The binder covered a largely helical, arginine-rich surface of an archaeal ArsR family transcriptional regulator, where charged side chains lay among aromatic and aliphatic ones. All structures and binding effects described here were predicted, and none was measured.

Target sequence: MPDEKLARALRARIRRKILKEIIKCGKLSVREIAKRLNITDYSASRHLRLLYDLGIVDFELKHPEKYYYVKLKSLKDLLDAYDKVVKEMEVNINESRDNNGILQRSRLR

Starting antibody Fv: VH: QVQLVQSGAEVKKPGASVKVSCKAFGYIFTDDDIHWVRQAPGQGLEWVGWIDPEFGETNYAQKFQGRVTMTRDTSISTAYMELSRLRSDDTAVYYCARGDEDDDSFDIWGQGTMVTVSS VL: DIQMTQSPSSVSASVGDRVTIACRASESIYEHVNWYQQRPGKAPQLLIYASRNLYSGVPSRFSGSGSGTDFTLTINSLQPEDFATYYCQQNGRFPITFGGGTKLEIK

Predicted structure:
């Protein structure tokens, strides 16, 4: 289901960062993404393959490298809205912290 | 409760194979990678490899290439590690662990499976 | 492969002491280090992820720091339950590798 694939794509912070860099630059290779995000070529390649398998990105081959781009026009707006909602959640967490003095992270870690 | 439960201890002869299972409870099995880490008696931790339970993709440490196979059965939320052509220096406790996609930290570990290889 | 050189290999300390354990990567791995505690006969447990972040439920007497090649785990006011072996683990480069471990013993 596309909604579940989108959820899988966006739940990892690293994949959201990759998508933002691609949107900003238009097209990026594995190597360029790895350099921009201070991650290994292996890690960048793995996450891009997953995003491709989930239908979020595509690539054009300029041998020997693949240059990845976003094929979904609304993705930028979605990521911008995502960040806005996260910021609102942080305001609510800070208000709760001020009242209770306790902060719980959004993922159990 | 989130946990990983592994199969019981194994005693094997050199040249045999062993298959260790790792069943996940309390979370969506296909959401996170399963890593395998071993520890020889009195020794440190050694990474063996990982599997993506959703797509079945694997990556192994070069030391184990050609001898290790990692698989999973998503219908029972279970990962497997099979090590073939066993030798005495494969004697170790084998752990499975859940890996975080962002930092490859292992926040949930199985209890470990002792594999003893002796003639 | 990245070698993680962990020091000291063992340390004797008393309850209430401050203990610092070092881990050095053979090349820069930015902040991609995690720390584990392993009690005898038990699986390792995550303490610190991404160099400095305290894992949920871990006591605040544990802290981590470092970037690049040099990383530390610090235990303030050592408790009896802290006598264990500690490992650093890098994920900055494939394959994942661990430090050799630091055994913390009661004096």
């Amino acid at each position: 289901m596309p909604d579940e694939k989108l959820a899988r794509a966006l739940r990892a912070r690293i994949r959201r960062k990759i998508l933002k860099e691609i949107i900003k630059c238009g097209k990026l290779s594995v190597r360029e993404i790895a350099k921009r995000l201070n991650i290994t070529d292996y890690s960048a390649s793995r996450h891009l393959r997953l995003l491709y398998d989930l239908g979020i990105v595509d690539f054009e081959l300029k041998h020997p490298e693949k240059y990845y781009y976003v094929k979904l026009k609304s993705l930028k707006d979605l990521l911008d809205a995502y960040d806005k909602v996260v910021k609102e959640m942080e305001v609510n967490i800070n208000e709760s912290r001020d009242n209770n003095g306790i902060l719980q992270r959004s993922r159990l870690r | 409760q989130v946990q990983l439960v592994q199969s019981g201890a194994e005693v094997k002869k050199p040249g045999a194979s062993v298959k260790v299972s790792c069943k996940a409870f309390g979370y969506i099995f296909t959401d996170d990678d399963i890593h395998w880490v071993r520890q020889a008696p009195g020794q440190g931790l050694e990474w063996v490899g990982w599997i993506d339970p959703e797509f079945g993709e694997t990556n192994y440490a070069q030391k184990f290439q050609g001898r290790v196979t990692m698989t999973r059965d998503t219908s029972i939320s279970t990962a497997y590690m099979e090590l073939s052509r066993l030798r005495s220096d494969d004697t170790a406790v084998y752990y499975c662990a859940r890996g975080d996609e962002d930092d490859d930290s292992f926040d949930i570990w199985g209890q470990g499976t002792m594999v003893t290889v002796s003639s | 492969d990245i070698q993680m050189t962990q020091s000291p290999s063992s340390v004797s300390a008393s309850v209430g002491d401050r203990v610092t354990i070092a881990c050095r990567a053979s090349e820069s791995i930015y902040e991609h280090v995690n720390w584990y505690q392993q009690r005898p006969g038990k699986a390792p447990q995550l303490l610190i992820y991404a160099s400095r972040n305290l894992y949920s439920g871990v006591p605040s007497r544990f802290s981590g720091s470092g970037s690049g090649t040099d990383f530390t785990l610090t235990i303030n006011s050592l408790q009896p339950e802290d006598f264990a072996t500690y490992y650093c683990q890098q994920n900055g480069r494939f394959p994942i590798t661990f430090g050799g471990g630091t055994k913390l013993e009661i004096k």

Binder residues carry H: for the heavy chain or L: for the light chain, and target residues have no prefix. Numbering is sequential along each chain rather than by an antibody scheme.

At the start, acidic heavy-chain residues faced R8, R11, R15, R46 and R49, while H:W50 and L:F94 lay against Y42. The binder also reached R105, R107 and R109 in the target's C-terminal tail. Each round was built on and compared with the template, the best design up to that point.

## Round 1: L:H32F

The CDR-L1 substitution L:H32F gave a predicted loss and was dropped. The histidine had only grazed N38 and I39, and the variant could not be placed reliably on the target. Such faint contacts did not explain the loss.

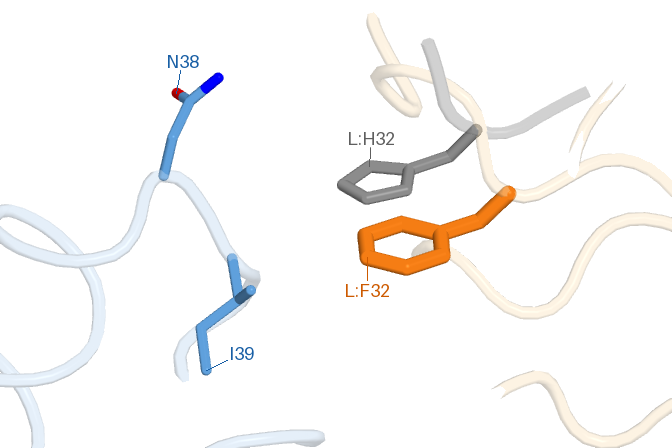
L:H32F beside N38 and I39, with the old side chain in gray, the new one in orange and target residues in blue. Here and below, any dashes link polar atoms that lie close in one sampled model; the text goes by what most predictions agree on, which may be fewer bonds.

## Round 2: H:E54Q/H:E101Y

Predicted affinity decreased sharply with H:E54Q/H:E101Y, and the template stayed as it was. H:E54 in CDR-H2 had formed a salt bridge with R8, and H:E101 in CDR-H3 had paired with R8, R11 and R15. The variant had no dependable pose. Removing negative charge beside this arginine cluster was the likely cause, although the effects of the two substitutions could not be separated.

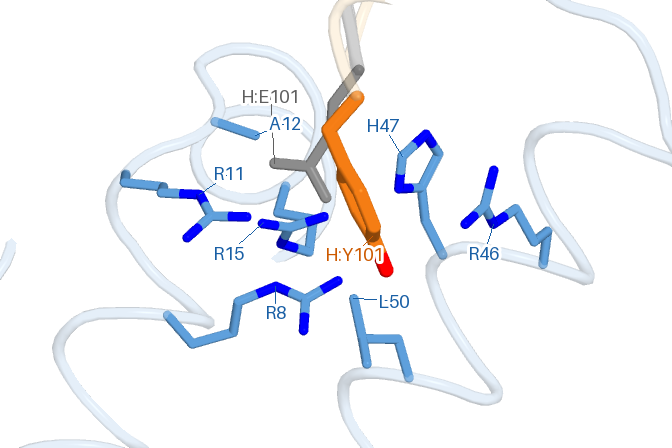
H:E101Y, laid onto the template's pose, among target residues including R8, R11, R15 and H47.

## Round 3: H:E101R

H:E101R alone ranked far worse and was discarded. It put a positive side chain where glutamate had bridged to R8, R11 and R15, and no convincing complex emerged. Repulsion had probably replaced attraction, which suggested that this part of CDR-H3 needed an acid.

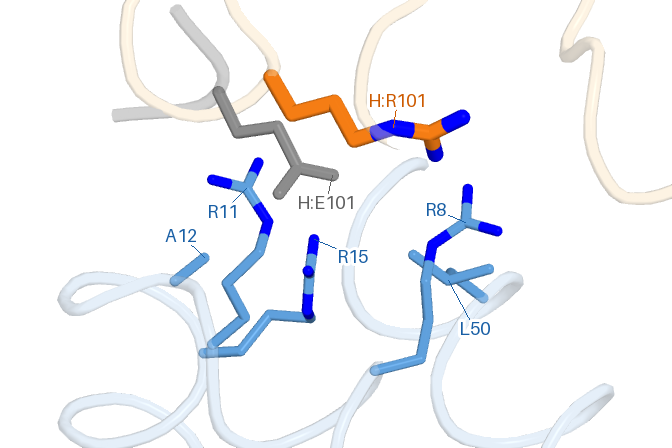
H:E101R with R8, R11, A12, R15 and L50.

## Round 4: H:S105Q

Computed binding went down steeply with H:S105Q, also in CDR-H3, so the serine was kept. It had made no consistent contact with the target, yet the glutamine variant's placement was uncertain. The contacts offered no explanation, though a longer side chain may have disturbed the loop carrying H:E101 and H:D102.

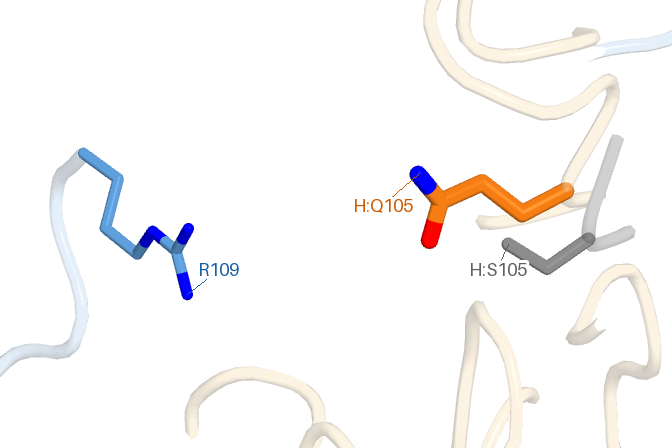
H:S105Q shown with R109.

## Round 5: L:Y55N

L:Y55N, in CDR-L2, left predicted affinity essentially unchanged and was not adopted. The tyrosine had brushed R105, whereas asparagine found no lasting partner. The framework residue L:Y49 also stopped resting against R105, so these contacts with the tail appeared to contribute little.

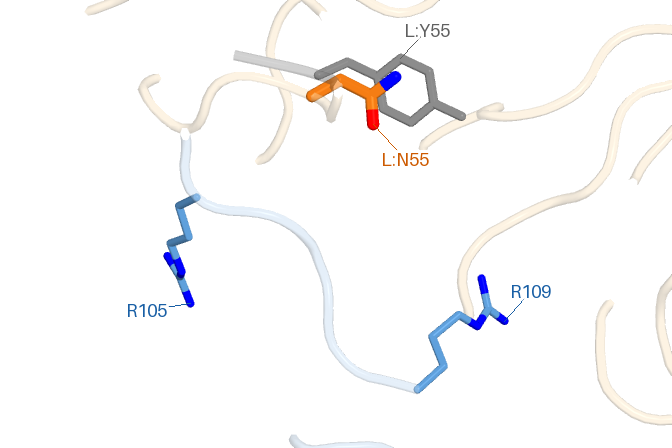
L:Y55N with R105 and R109.

## Round 6: H:D33K/L:L54D

A large predicted loss followed H:D33K/L:L54D, and neither substitution was retained. H:D33 in CDR-H1 had made a salt bridge with R46, while L:L54 in CDR-L2 had only skimmed R105. The variant settled into no reliable arrangement. Lysine facing an arginine was the more obvious suspect, but replacing leucine with a charged residue could also have unsettled the light-chain loop.

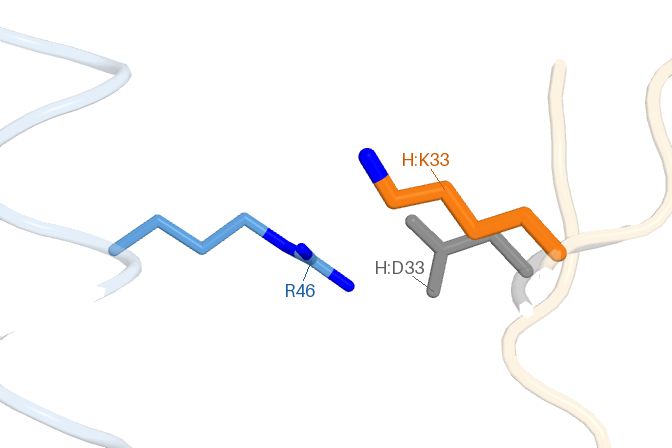
H:D33K beside R46.

## Round 7: L:Y55H

The L:Y55H variant ranked about level with the template, which remained in place. Like asparagine, histidine gave up the marginal contact with R105, and the packing between L:Y49 and R105 disappeared again. H:S105 gained a hydrogen bond to R107, with no evident net benefit.

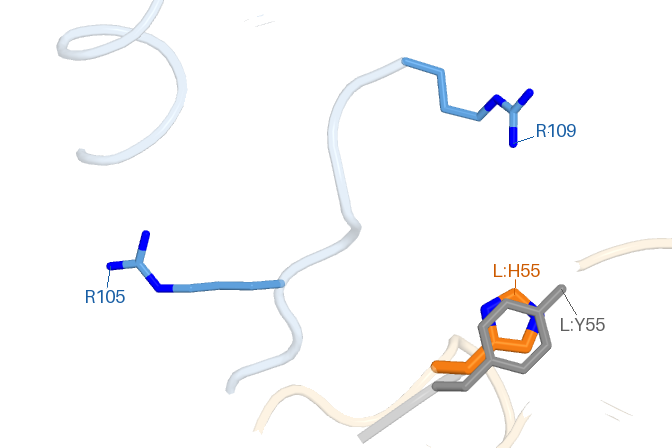
L:Y55H with R105 and R109.

## Round 8: H:E57F

With H:E57F in CDR-H2, predicted affinity decreased, and the glutamate stayed. Its salt bridge with R49 was one that phenylalanine could not make. An aromatic ring can stack against arginine, but there was no trustworthy pose to show this, and the result suggested that charge pairing served better here.

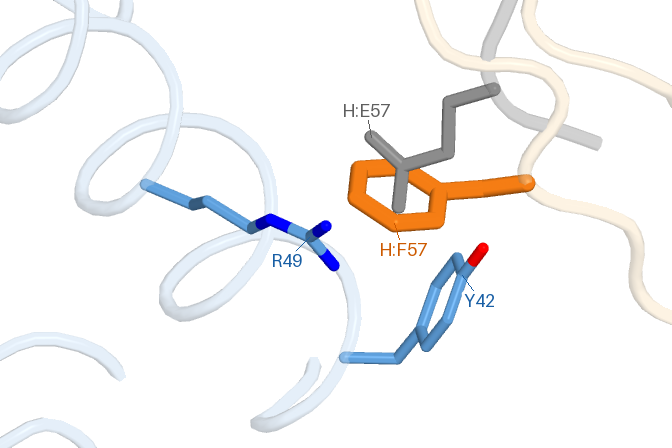
H:E57F with Y42 and R49.

## Round 9: L:Y55Q

Computed binding held steady with L:Y55Q, which was not carried forward. Glutamine made no persistent contact in place of the tyrosine's light touch on R105. With asparagine, histidine and glutamine all tolerated, this position seemed peripheral to the interface.

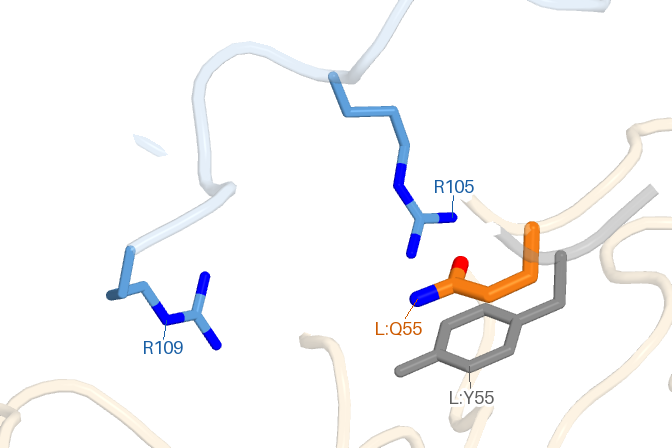
L:Y55Q with R105 and R109.

## Round 10: H:E54Y

H:E54Y produced a predicted gain, and the variant became the template. This CDR-H2 position gave up its salt bridge with R8, and the tyrosine instead lay against L50 and D53 and hydrogen-bonded to D53. A ring with a polar tip plausibly suited a leucine and an aspartate better than a carboxylate did.

Nearby, H:D52 lost its salt bridge with R8 while H:D31 gained one, so the arginine still had an acidic partner. H:F55 came to rest against R49, and H:E101 against A12. Since the charge at H:54 proved dispensable, H:E101Y became the likelier source of the loss in round 2.

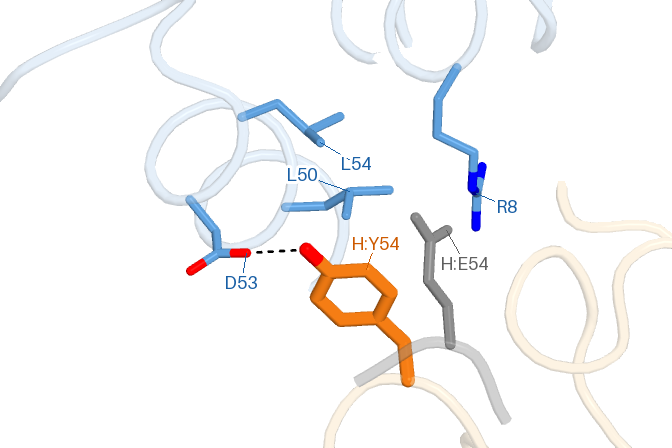
H:E54Y with R8, L50, D53 and L54.

## Round 11: L:S56Y

Adding L:S56Y in CDR-L2 made no appreciable difference to the ranking, and the template kept its serine. Glancing contacts with R105 and S106 were exchanged for an equally faint one with Q104. The larger side chain apparently found no firm hold on the tail.

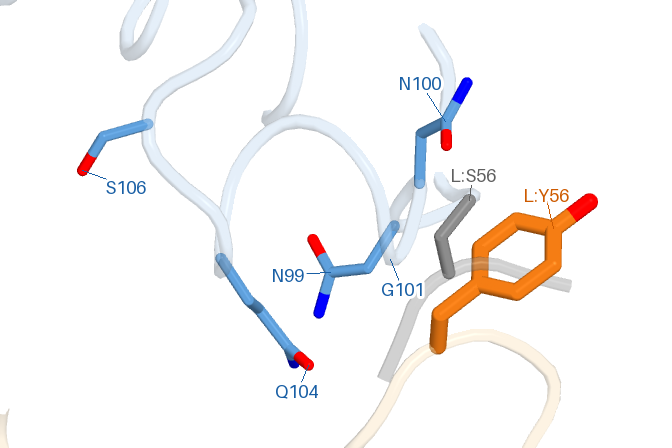
L:S56Y with N99, N100, G101, Q104 and S106.

## Round 12: H:D32H/L:Y30S

Computed binding went up with H:D32H/L:Y30S, and both substitutions entered the template. In the preceding template, H:D32 in CDR-H1 had formed salt bridges with R11 and R109, whereas histidine had no regular partner on the target. In CDR-L1, serine made a hydrogen bond to N38, against which the tyrosine had simply leaned.

The pose also shifted. H:T30 gained a hydrogen bond to R8, and H:Y54 settled against the same arginine. The backbone hydrogen bond from H:D31 to R11 was lost, as was packing between H:D100 and R107, but H:R98 no longer sat close to the like-charged R109. The gain could have come from the new polar contacts, a closer fit around R8 or reduced repulsion, and neither substitution could be credited alone.

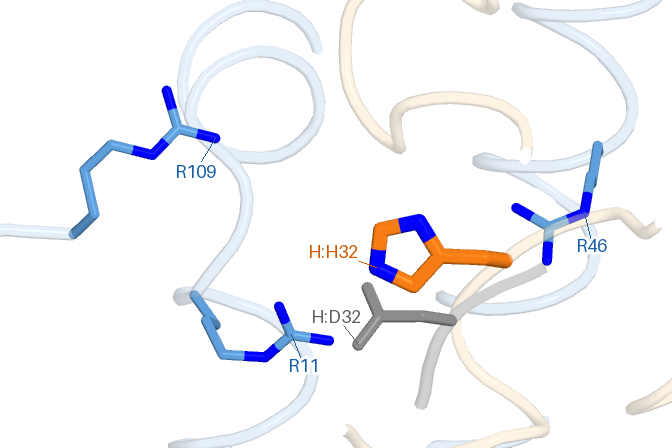
H:D32H with R11, R46 and R109.

## Round 13: H:D33M

Predicted affinity increased with H:D33M in CDR-H1, which was carried forward. The aspartate's salt bridge with R46 gave way to methionine packing against both Y42 and R46. The flexible, nonpolar side chain probably fitted well along the aromatic ring and the arginine's hydrocarbon stem. An acid was therefore not required here, and any harm done by lysine in round 6 more likely came from its positive charge than from the missing salt bridge.

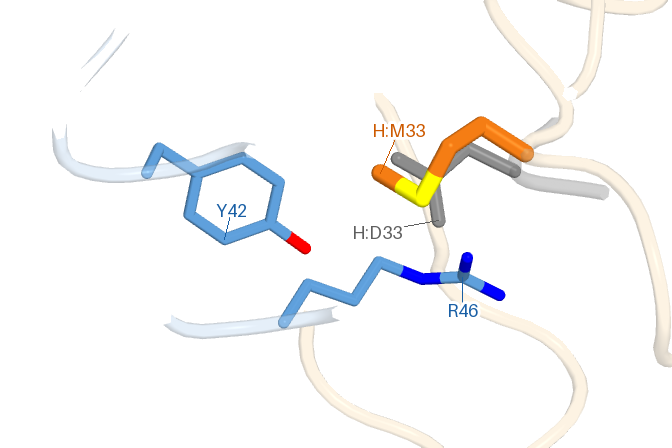
H:D33M with Y42 and R46.

## Round 14: L:G92L

L:G92L in CDR-L3 brought neither a predicted gain nor a loss and was left out. Glycine had just reached T40, and leucine made only slight contact with N38 and T40. Elsewhere, H:T30 gained a backbone hydrogen bond to R46, and H:D52 gained packing and a hydrogen bond with Y42. These additions may have been offset by lost packing between H:Y54 and R8 and between L:F94 and Y42.

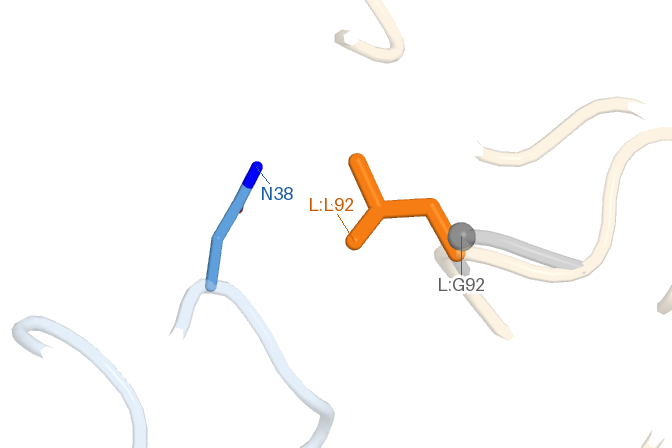
L:G92L near N38, with the old binder laid onto the new pose.

## Round 15: L:R93N

The neighbouring substitution L:R93N ranked much like the template and was not taken up. Neither arginine nor asparagine engaged the target consistently. Removing a positive charge that lacked a partner seemed to matter little, even against so basic a surface.

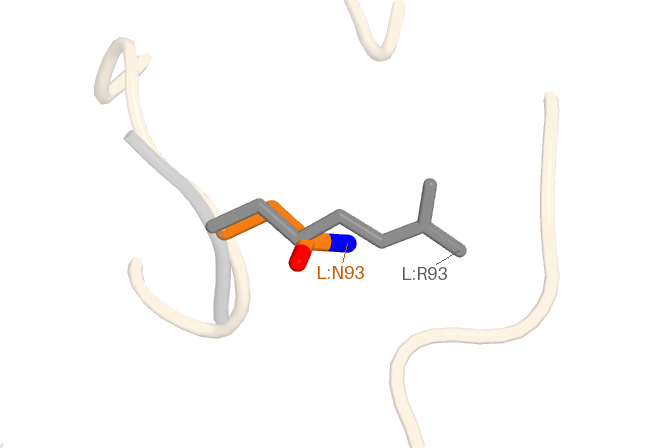
L:R93N, with no target residue close enough to be drawn.

## The final design

The best design was the template from round 13, carrying H:D32H/H:D33M/H:E54Y/L:Y30S. It ranked far better than the starting Fv, and its interface was predicted with confidence.

Final sequence: VH: QVQLVQSGAEVKKPGASVKVSCKAFGYIFTDHMIHWVRQAPGQGLEWVGWIDPYFGETNYAQKFQGRVTMTRDTSISTAYMELSRLRSDDTAVYYCARGDEDDDSFDIWGQGTMVTVSS VL: DIQMTQSPSSVSASVGDRVTIACRASESISEHVNWYQQRPGKAPQLLIYASRNLYSGVPSRFSGSGSGTDFTLTINSLQPEDFATYYCQQNGRFPITFGGGTKLEIK

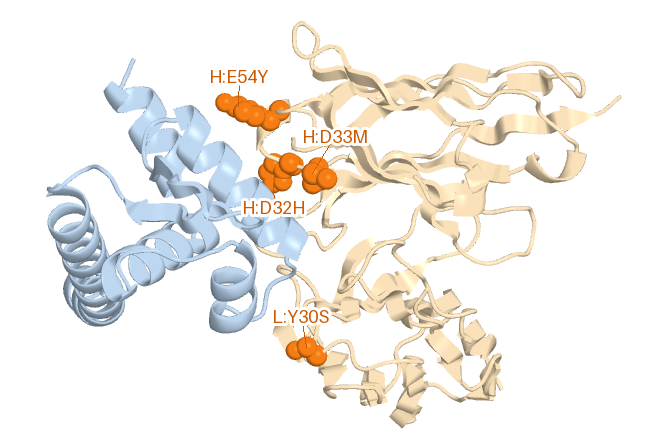
The whole final complex, with the target in pale blue, the binder in pale orange and side chains that differ from the start as orange spheres.

## What the target wanted from a binder

The predictions favored an interface carried mainly by the heavy chain, with acids placed against the helical arginines. In the final model, H:E101 paired with R11 and R15, H:E57 with R49, H:D31 with R8 and H:D52 with R46, while H:D102 hydrogen-bonded to the backbone of R13 and I14. Only H:E101 and H:E57 among these were substituted, and both fared best as glutamate.

Where the surface offered packing, uncharged side chains were preferred over acids: tyrosine at H:54 against L50 and D53, and methionine at H:33 against Y42 and R46. The untested aromatics H:W50 and L:F94 also met Y42, and H:F55 met R49. Histidine at H:32 and a small hydrogen-bonding serine at L:30 were favored as a pair.

Substitutions at L:55, L:56, L:92 and L:93 offered little, and the tail was not among the final design's main contacts. The predictions argued against a positive charge at H:101 and probably at H:33, and against phenylalanine at H:57. They also disfavored phenylalanine at L:32 and glutamine at H:105, even though the original residues there had little direct contact with the target.